Nanobody substitutions against a DegV family protein

An aspartate in a loop of the target, a DegV family protein from a Dehalococcoidia bacterium, touches neighbouring CDR3 residues of the starting nanobody at a spot where acidic side chains meet an aromatic helix face. All structures and binding effects described here are computed, and none has been measured.

Target sequence: MAIKVVTDSGADLPAQLAEELGITVVPLYVRFGEEVYRDRVDISEDEFYRRLLHDPVHPSTTQPTPQDFADVYQKLSKEADGIISIHISR

Starting nanobody: EVQLQESGGGLVQAGGSLRLSCAASGSIAGYKFLGWYRQAPGKQREVVAVIKGGGTTLYVDSVKGRFTISRDNAKNTVYLQMNSLKPEDTAVYYCNVRRHYLDPNEEWGKGTLVTVSS

Predicted structure:
Amino acid sequence: MAIKVVTDSGADLPAQLAEELGITVVPLYVRFGEEVYRDRVDISEDEFYRRLLHDPVHPSTTQPTPQDFADVYQKLSKEADGIISIHISR
Amino acid sequence: EVQLQESGGGLVQAGGSLRLSCAASGSIAGYKFLGWYRQAPGKQREVVAVIKGGGTTLYVDSVKGRFTISRDNAKNTVYLQMNSLKPEDTAVYYCNVRRHYLDPNEEWGKGTLVTVSS
């Protein structure tokens, strides 16, 4: 029996620890105007602040979509007997 | 969930100083990013200063050397010391706390008005 764990990047779980524990991390999104970026994929904390300080427009953050989670669940269900999802974001 | 209340705003002459306080209803020790933002009439809200959990401070260029962000975890309060104020610093100032730099559950204060006259 294999149980897979899924969380979002807002949980701030270090990438190395997530890999060691077999935890799947779904990225949060950040929008600067019309540009959308994925946490840990397209942008980092340092890059976020560098951009924010040079063009101080407050960005907006959004949760992963239900489809983003569904895609992850579908992939993991091929390997797992159950999935536990811990959502930090609203 | 914490509630934030800013204070210390008001009318001040150019060259003057103000100290803003942001009192939280609960512990701020678990928040990794505490910040001050401002919104001037007719403009978008912009970052002013951020203090990270490790103590690193960040400032927008227009306030460097004049403004200082600090925090007191025992009092659950974030401060912004504003010196050498200019008319262009006139804005509503907002306090913000985040557990993550993209925290979807970030908390904002209601704002305090700072007016700098020439």

That aspartate is target D39, and the CDR3 residues around it are H100, Y101 and L102. CDR1 and CDR2 lie against the target helix carrying E45, F48 and Y49, while the far end of CDR3 reaches target R90. Every substitution below is in the binder and is made on the current lead, initially the starting design.

Round 1 tries F33->Y + Y101->I. In CDR1, F33 rests against target E45 and Y49, while Y101 hydrogen-bonds to target D39 and lies along S44, E45, F48 and Y49. The predicted effect is strongly negative, and the lead is unchanged. The variant cannot be placed reliably. Isoleucine lacks tyrosine's ring and hydroxyl, a plausible cost, though the new hydroxyl at 33 may also matter.

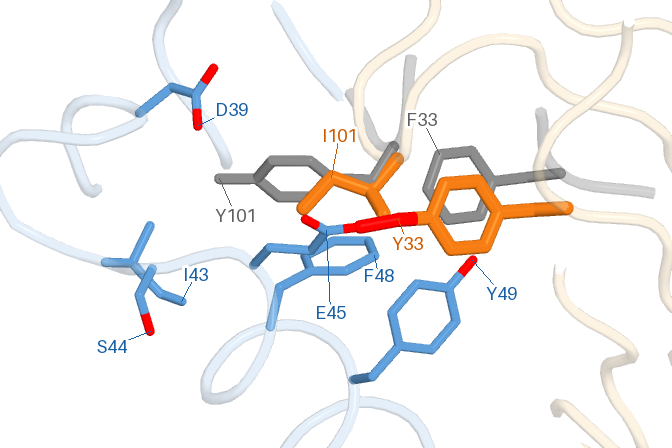
F33->Y + Y101->I near target D39, E45, F48 and Y49, with old side chains gray, new ones orange and target residues blue. Here and below, any dashes link polar atoms that lie close in one sampled model; the text goes by what most predictions agree on, which may be fewer bonds.

Round 2 pairs L58->E + Y101->R, replacing the same tyrosine and a CDR2 leucine that touches target Y49 and L53. Predicted affinity is lower, so the pair is dropped. No dependable binding geometry emerges, but both substitutions put charge where hydrophobic groups met the target helix, which may be unfavorable.

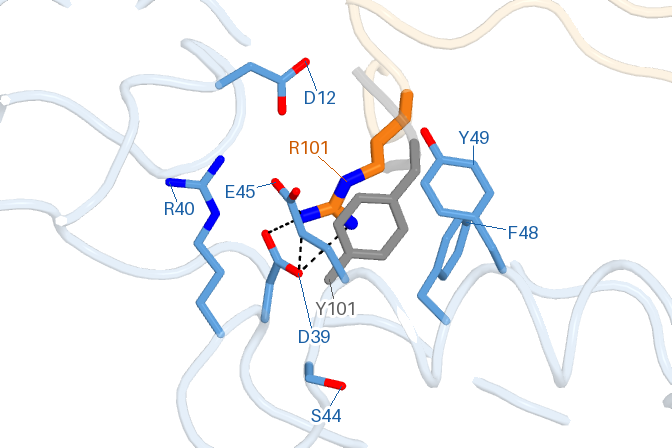
Y101->R with target D12, D39, R40, E45, F48 and Y49.

Round 3 makes H100->R + L102->A. H100 touches target G10 and D12 and hydrogen-bonds to D39 and the S9 backbone; L102 sits among target L28, V30, D39, F48 and T61. The modelled interface improves greatly, and this becomes the current lead. R100 forms salt bridges with both target D12 and D39, while A102 keeps only T61. Binder K32 loses its bridge to D12, and the framework gains contacts at target P56 and V57. Arginine's long, charged side chain probably suits the paired aspartates, and alanine may give the loop room to settle, but their contributions cannot be separated.

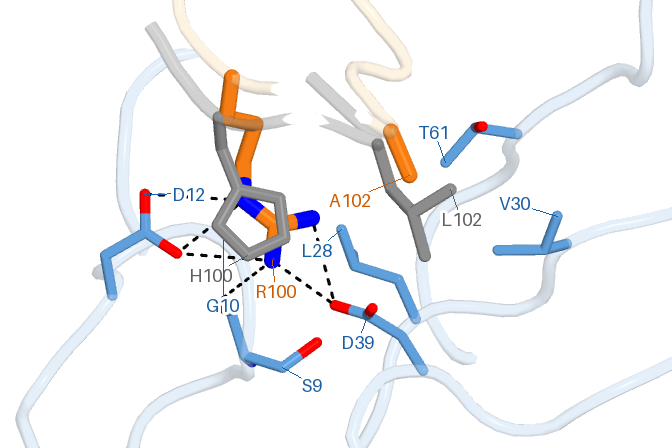
H100->R + L102->A with target S9, G10, D12, D39 and T61.

Round 4 introduces F33->I + G53->R. F33 lies against target E45 and Y49, and G53 in CDR2 has no lasting contact. The variant is a better predicted binder and takes over as the current lead. I33 only grazes Y49 and R53 finds no regular partner, but binder Y101 regains packing against target D39 and binder E107 bridges to target R90. Any benefit seems indirect, perhaps through a better seating of CDR3.

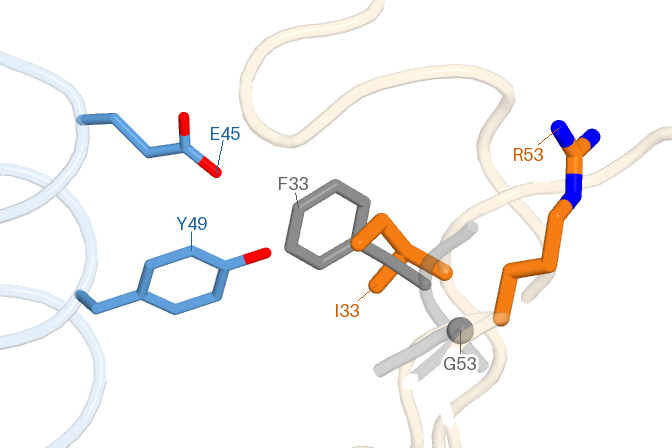
F33->I + G53->R with target E45 and Y49.

Round 5 tests R100->G + A102->L. R100 bridges target D12 and D39 and bonds to the S9 backbone, while A102 touches target T61. Predicted affinity is much lower, and the lead stands. G100 scarcely reaches D12, and L102 contacts target V30, D39 and F48. The restored leucine packing apparently cannot make up for the missing arginine.

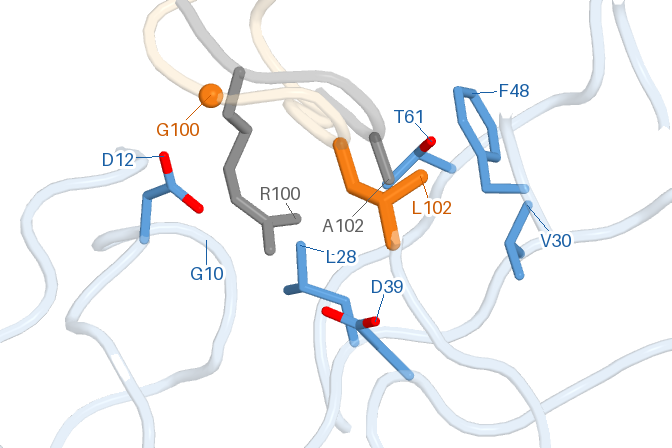
R100->G + A102->L with target D12, V30, D39, F48 and T61.

In round 6, I33->T + G55->V replaces the isoleucine that brushes target Y49 and a CDR2 glycine with no regular contact. Predicted affinity is about the same, so the lead is kept. T33 hydrogen-bonds to Y49, V55 stays free, and binder R53 pairs with target E45, but the bridge from binder E107 to target R90 disappears. Gains and losses may cancel.

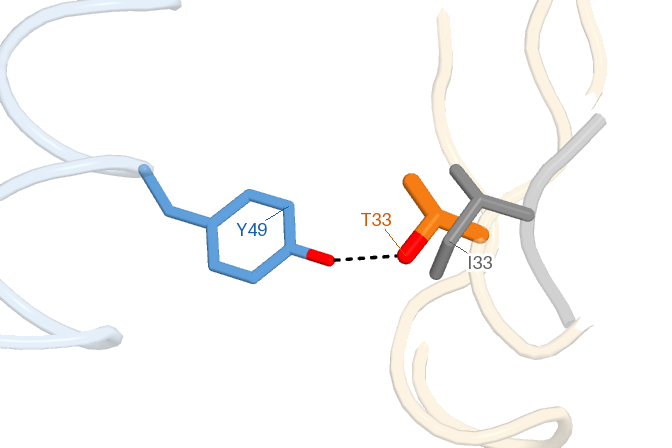
I33->T beside target Y49.

Round 7 makes K32->Y + Y59->N, at CDR1 and CDR2 positions that only skim target D12 and L53, respectively. The predicted effect is roughly neutral, and neither is carried forward. Y32 has no steady partner and N59 remains at the fringe of L53, which suggests that both positions are peripheral in this lead.

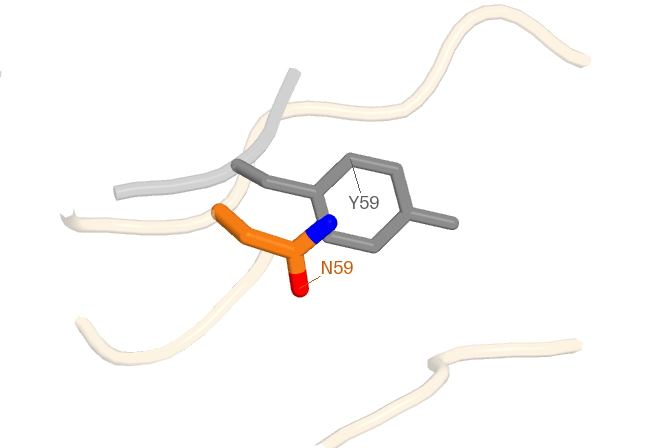
Y59->N, with no target residue near enough to be drawn.

Round 8 applies R100->H + A102->L, returning to the starting residues where arginine bridges target D12 and D39 and alanine meets T61. The modelled interface deteriorates sharply, and the lead holds. H100 touches target G10 and D12 without salt bridges, although L102 recovers most of its hydrophobic contacts. Histidine, shorter and mostly neutral, probably cannot engage the aspartates as arginine does.

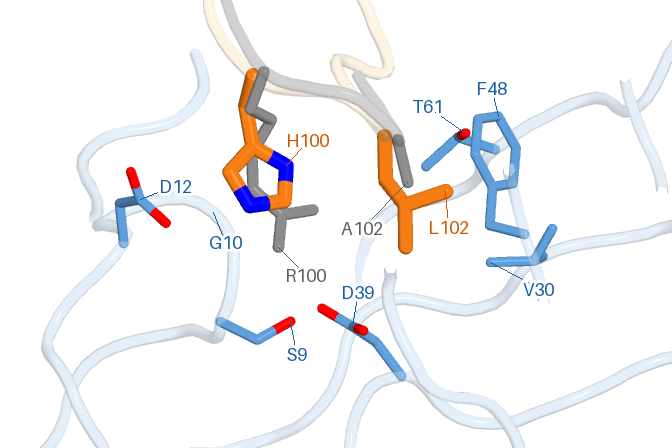
R100->H + A102->L with target G10, D12, V30, D39, F48 and T61.

Round 9 combines R100->S + D103->H, changing the arginine between the target aspartates and a CDR3 residue in faint contact with target T61. By the model, the variant is far less likely to bind, and it is set aside. S100 merely touches target D12, while H103 makes a backbone hydrogen bond to T61 and meets target I88. The lost salt bridges are the likeliest cause, and this time the decline occurs with A102 in place.

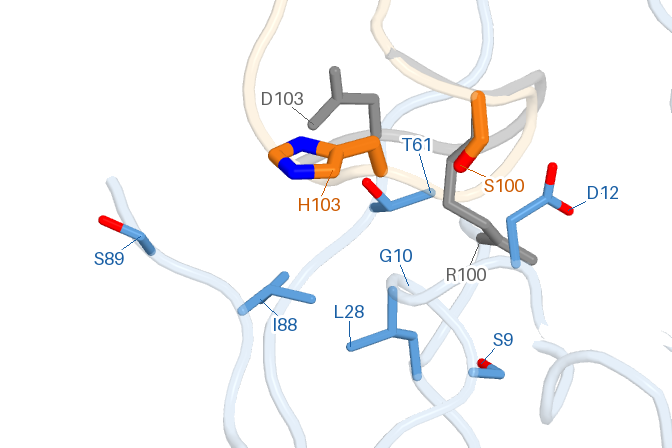
R100->S + D103->H with target D12, D39, T61 and I88.

Round 10 tries Y101->R + A102->L. Y101 bonds to target D39 and covers E45, F48 and Y49, and A102 rests on target T61. The result is a much poorer predicted binder and is not kept. R101 forms salt bridges with target D12, D39 and E45 but comes close to the like charge of target R40, while L102 fills its former site. Binder R100 loses its S9 bond and its packing on D12. The adjacent arginines may compete, so extra salt bridges need not mean a better fit.

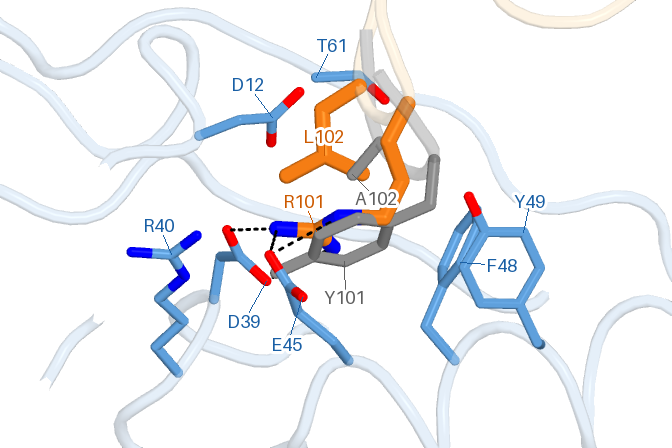
Y101->R + A102->L with target D12, D39, R40, E45 and T61.

Round 11 makes D103->S + E107->Y in CDR3, where D103 grazes target T61 and E107 pairs with target R90. The predicted effect is negative, leaving the lead in place. S103 gains a backbone hydrogen bond to T61, but Y107 has no stable contact and binder N105 also leaves R90. Loss of the charge pair at this edge is a reasonable explanation.

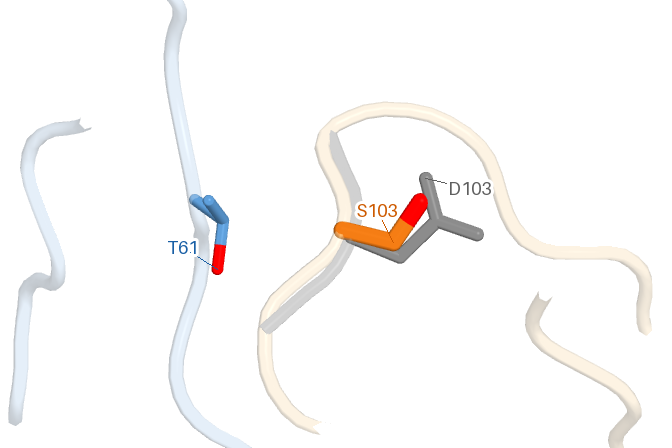
D103->S beside target T61.

Round 12 tests D103->N + E106->S, whose original side chains lightly touch target T61 and H58, respectively. Predicted affinity is far lower, and the pair is discarded. The model finds no convincing placement, and such slight original contacts do not explain the result. These acidic residues might help shape CDR3.

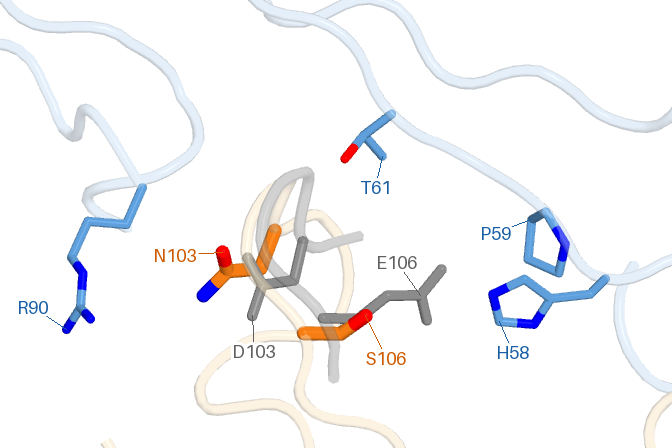
D103->N + E106->S with target H58, P59, T61 and R90.

Round 13 introduces Y59->R + P104->M. Y59 skims target L53, and P104 in CDR3 lies on target T61, T62 and Q63. The modelled interface deteriorates markedly, so the lead stays. R59 remains marginal, and M104 keeps the proline's partners and adds target L28, yet binder R100 loses its bond to the target S9 backbone. Proline's rigidity may matter more here than added packing.

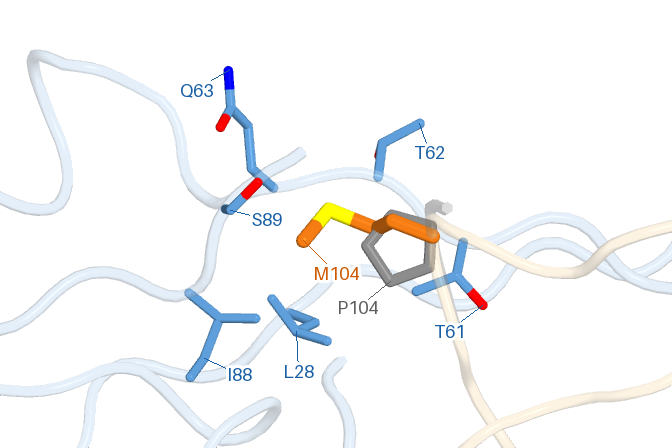
P104->M with target L28, T61, T62 and Q63.

In round 14, R100->K + Y101->V changes both residues that grip target D39, one also reaching D12 and the other the helix. The predicted effect is heavily negative, and neither is adopted. There is no trustworthy complex to inspect. Lysine keeps the charge but lacks arginine's broad hydrogen-bonding group, and valine has no ring or hydroxyl; either loss could be responsible.

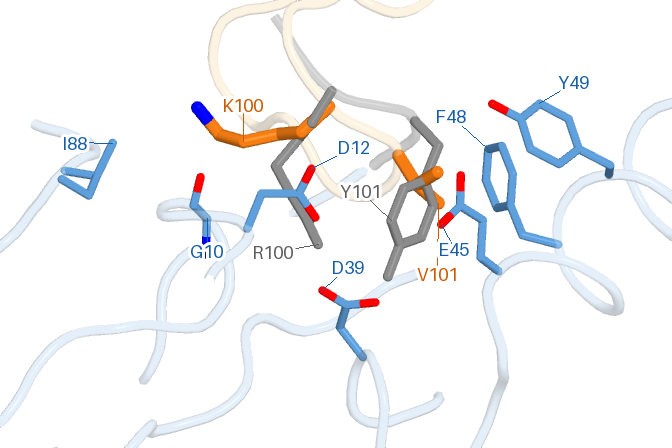
R100->K + Y101->V with target D12, D39, E45, F48 and Y49.

Round 15 pairs Y101->S + P104->R, replacing the tyrosine on target D39 and the helix, and the proline on target T61 to Q63. This variant is much less likely to bind, by the model, and the lead remains. Its position on the target is uncertain. Serine is probably too short to do the tyrosine's work, and removing proline may loosen the loop.

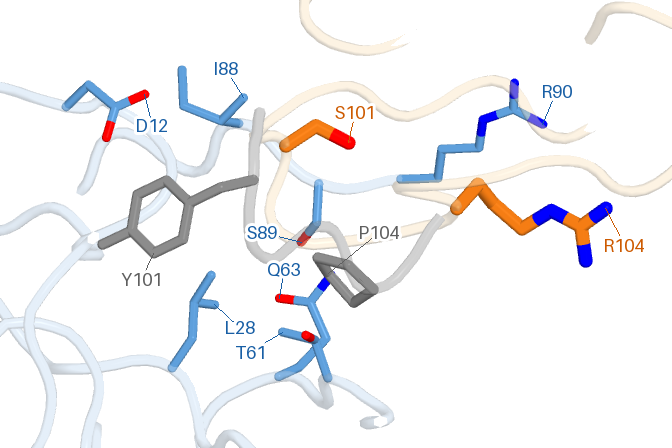
Y101->S + P104->R laid onto the earlier design's pose, with target D12, L28, T61, Q63 and R90.

Round 16 makes Y101->V + N105->Y. Y101 links target D39 to the helix face, and N105 leans on target R90. Predicted affinity is much lower, and the variant is dropped. V101 still touches target E45, F48 and Y49 but not D39, and binder R100 loses its S9 bond and D12 bridge. Y105 bonds to target Q63 and contacts S89 and R90. Helix packing alone seems insufficient at 101, where tyrosine may also help position R100.

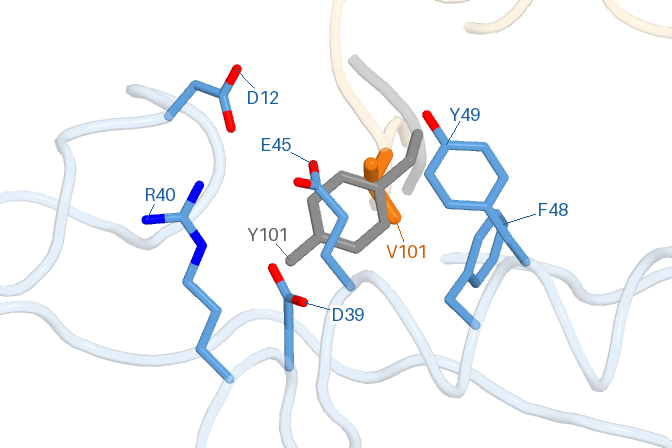
Y101->V with target D12, D39, E45, F48 and Y49.

Round 17 tries R99->P + R100->H. R99 has no consistent target contact, whereas R100 engages target S9, G10, D12 and D39. The outcome is a far poorer predicted binder, so the lead is retained. No reliable arrangement is found. Histidine presumably forfeits the salt bridges again, and proline may distort the preceding backbone.

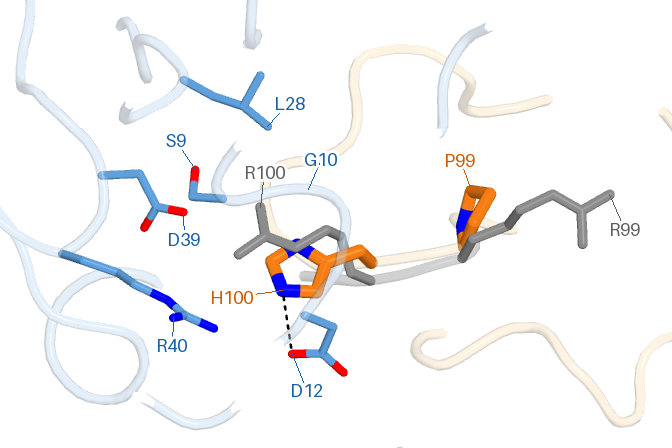
R99->P + R100->H with target S9, G10, D12 and D39.

Round 18 tests Y101->K + A102->Q, at the tyrosine touching target D39, E45, F48 and Y49 and the alanine touching T61. The predicted effect is large and negative, and the lead does not change. The model cannot dock the variant with confidence. Flexible lysine is probably a poor stand-in for the aromatic ring, and glutamine may crowd a partly hydrophobic site.

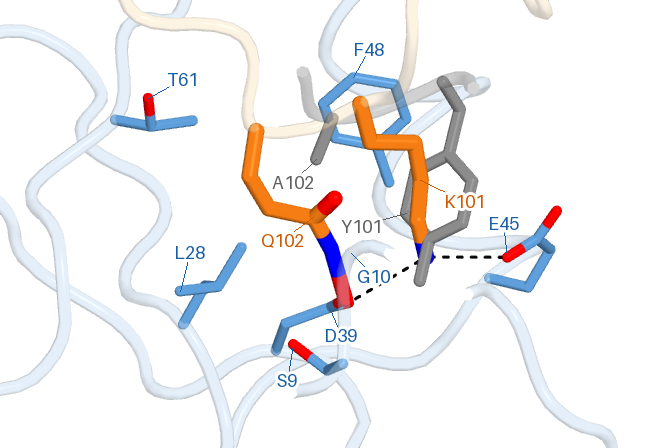
Y101->K + A102->Q with target L28, D39, E45, F48 and T61.

The best design overall is the lead from round 4, carrying F33->I + G53->R + H100->R + L102->A. It is a far better predicted binder than the start, although confidence in its modelled interface is only moderate.

Final nanobody: EVQLQESGGGLVQAGGSLRLSCAASGSIAGYKILGWYRQAPGKQREVVAVIKRGGTTLYVDSVKGRFTISRDNAKNTVYLQMNSLKPEDTAVYYCNVRRRYADPNEEWGKGTLVTVSS

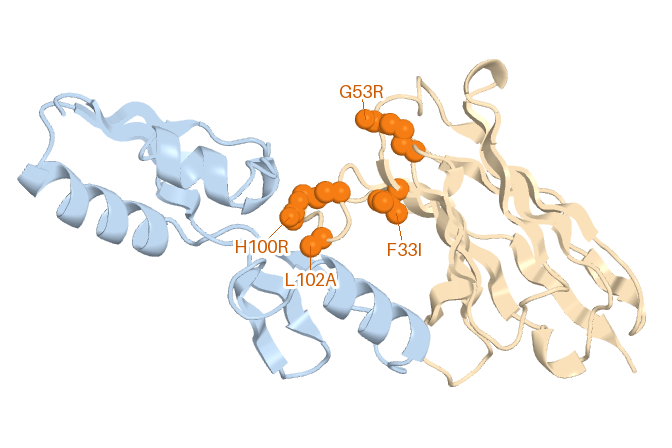
The whole final complex, with the target pale blue, the binder pale orange and side chains that differ from the start as orange spheres.

Against this target, the predictions favor an interface carried by CDR3. They favor arginine at binder position 100 to span target D12 and D39, and tyrosine at 101 to bond to D39 while covering E45, F48 and Y49. Alongside these go a small alanine at 102, proline at 104 against target T61 to Q63, and an acidic residue at 107 facing target R90. Binder V47, K52 and L58 add packing on the helix, and binder Y37 and W108 meet target H58. Positions 32, 55 and 59 appear tolerant, and 33 accepts isoleucine or threonine.

The predictions disfavor shortening 100, placing charged or non-aromatic residues at 101, and removing the acidic side chains at 103 and 106 together. Because substitutions come in pairs, each single-position preference is an inference. Across the rounds, new contacts elsewhere do not rescue predicted affinity once the arrangement of binder R100 and Y101 around target D39 is disturbed.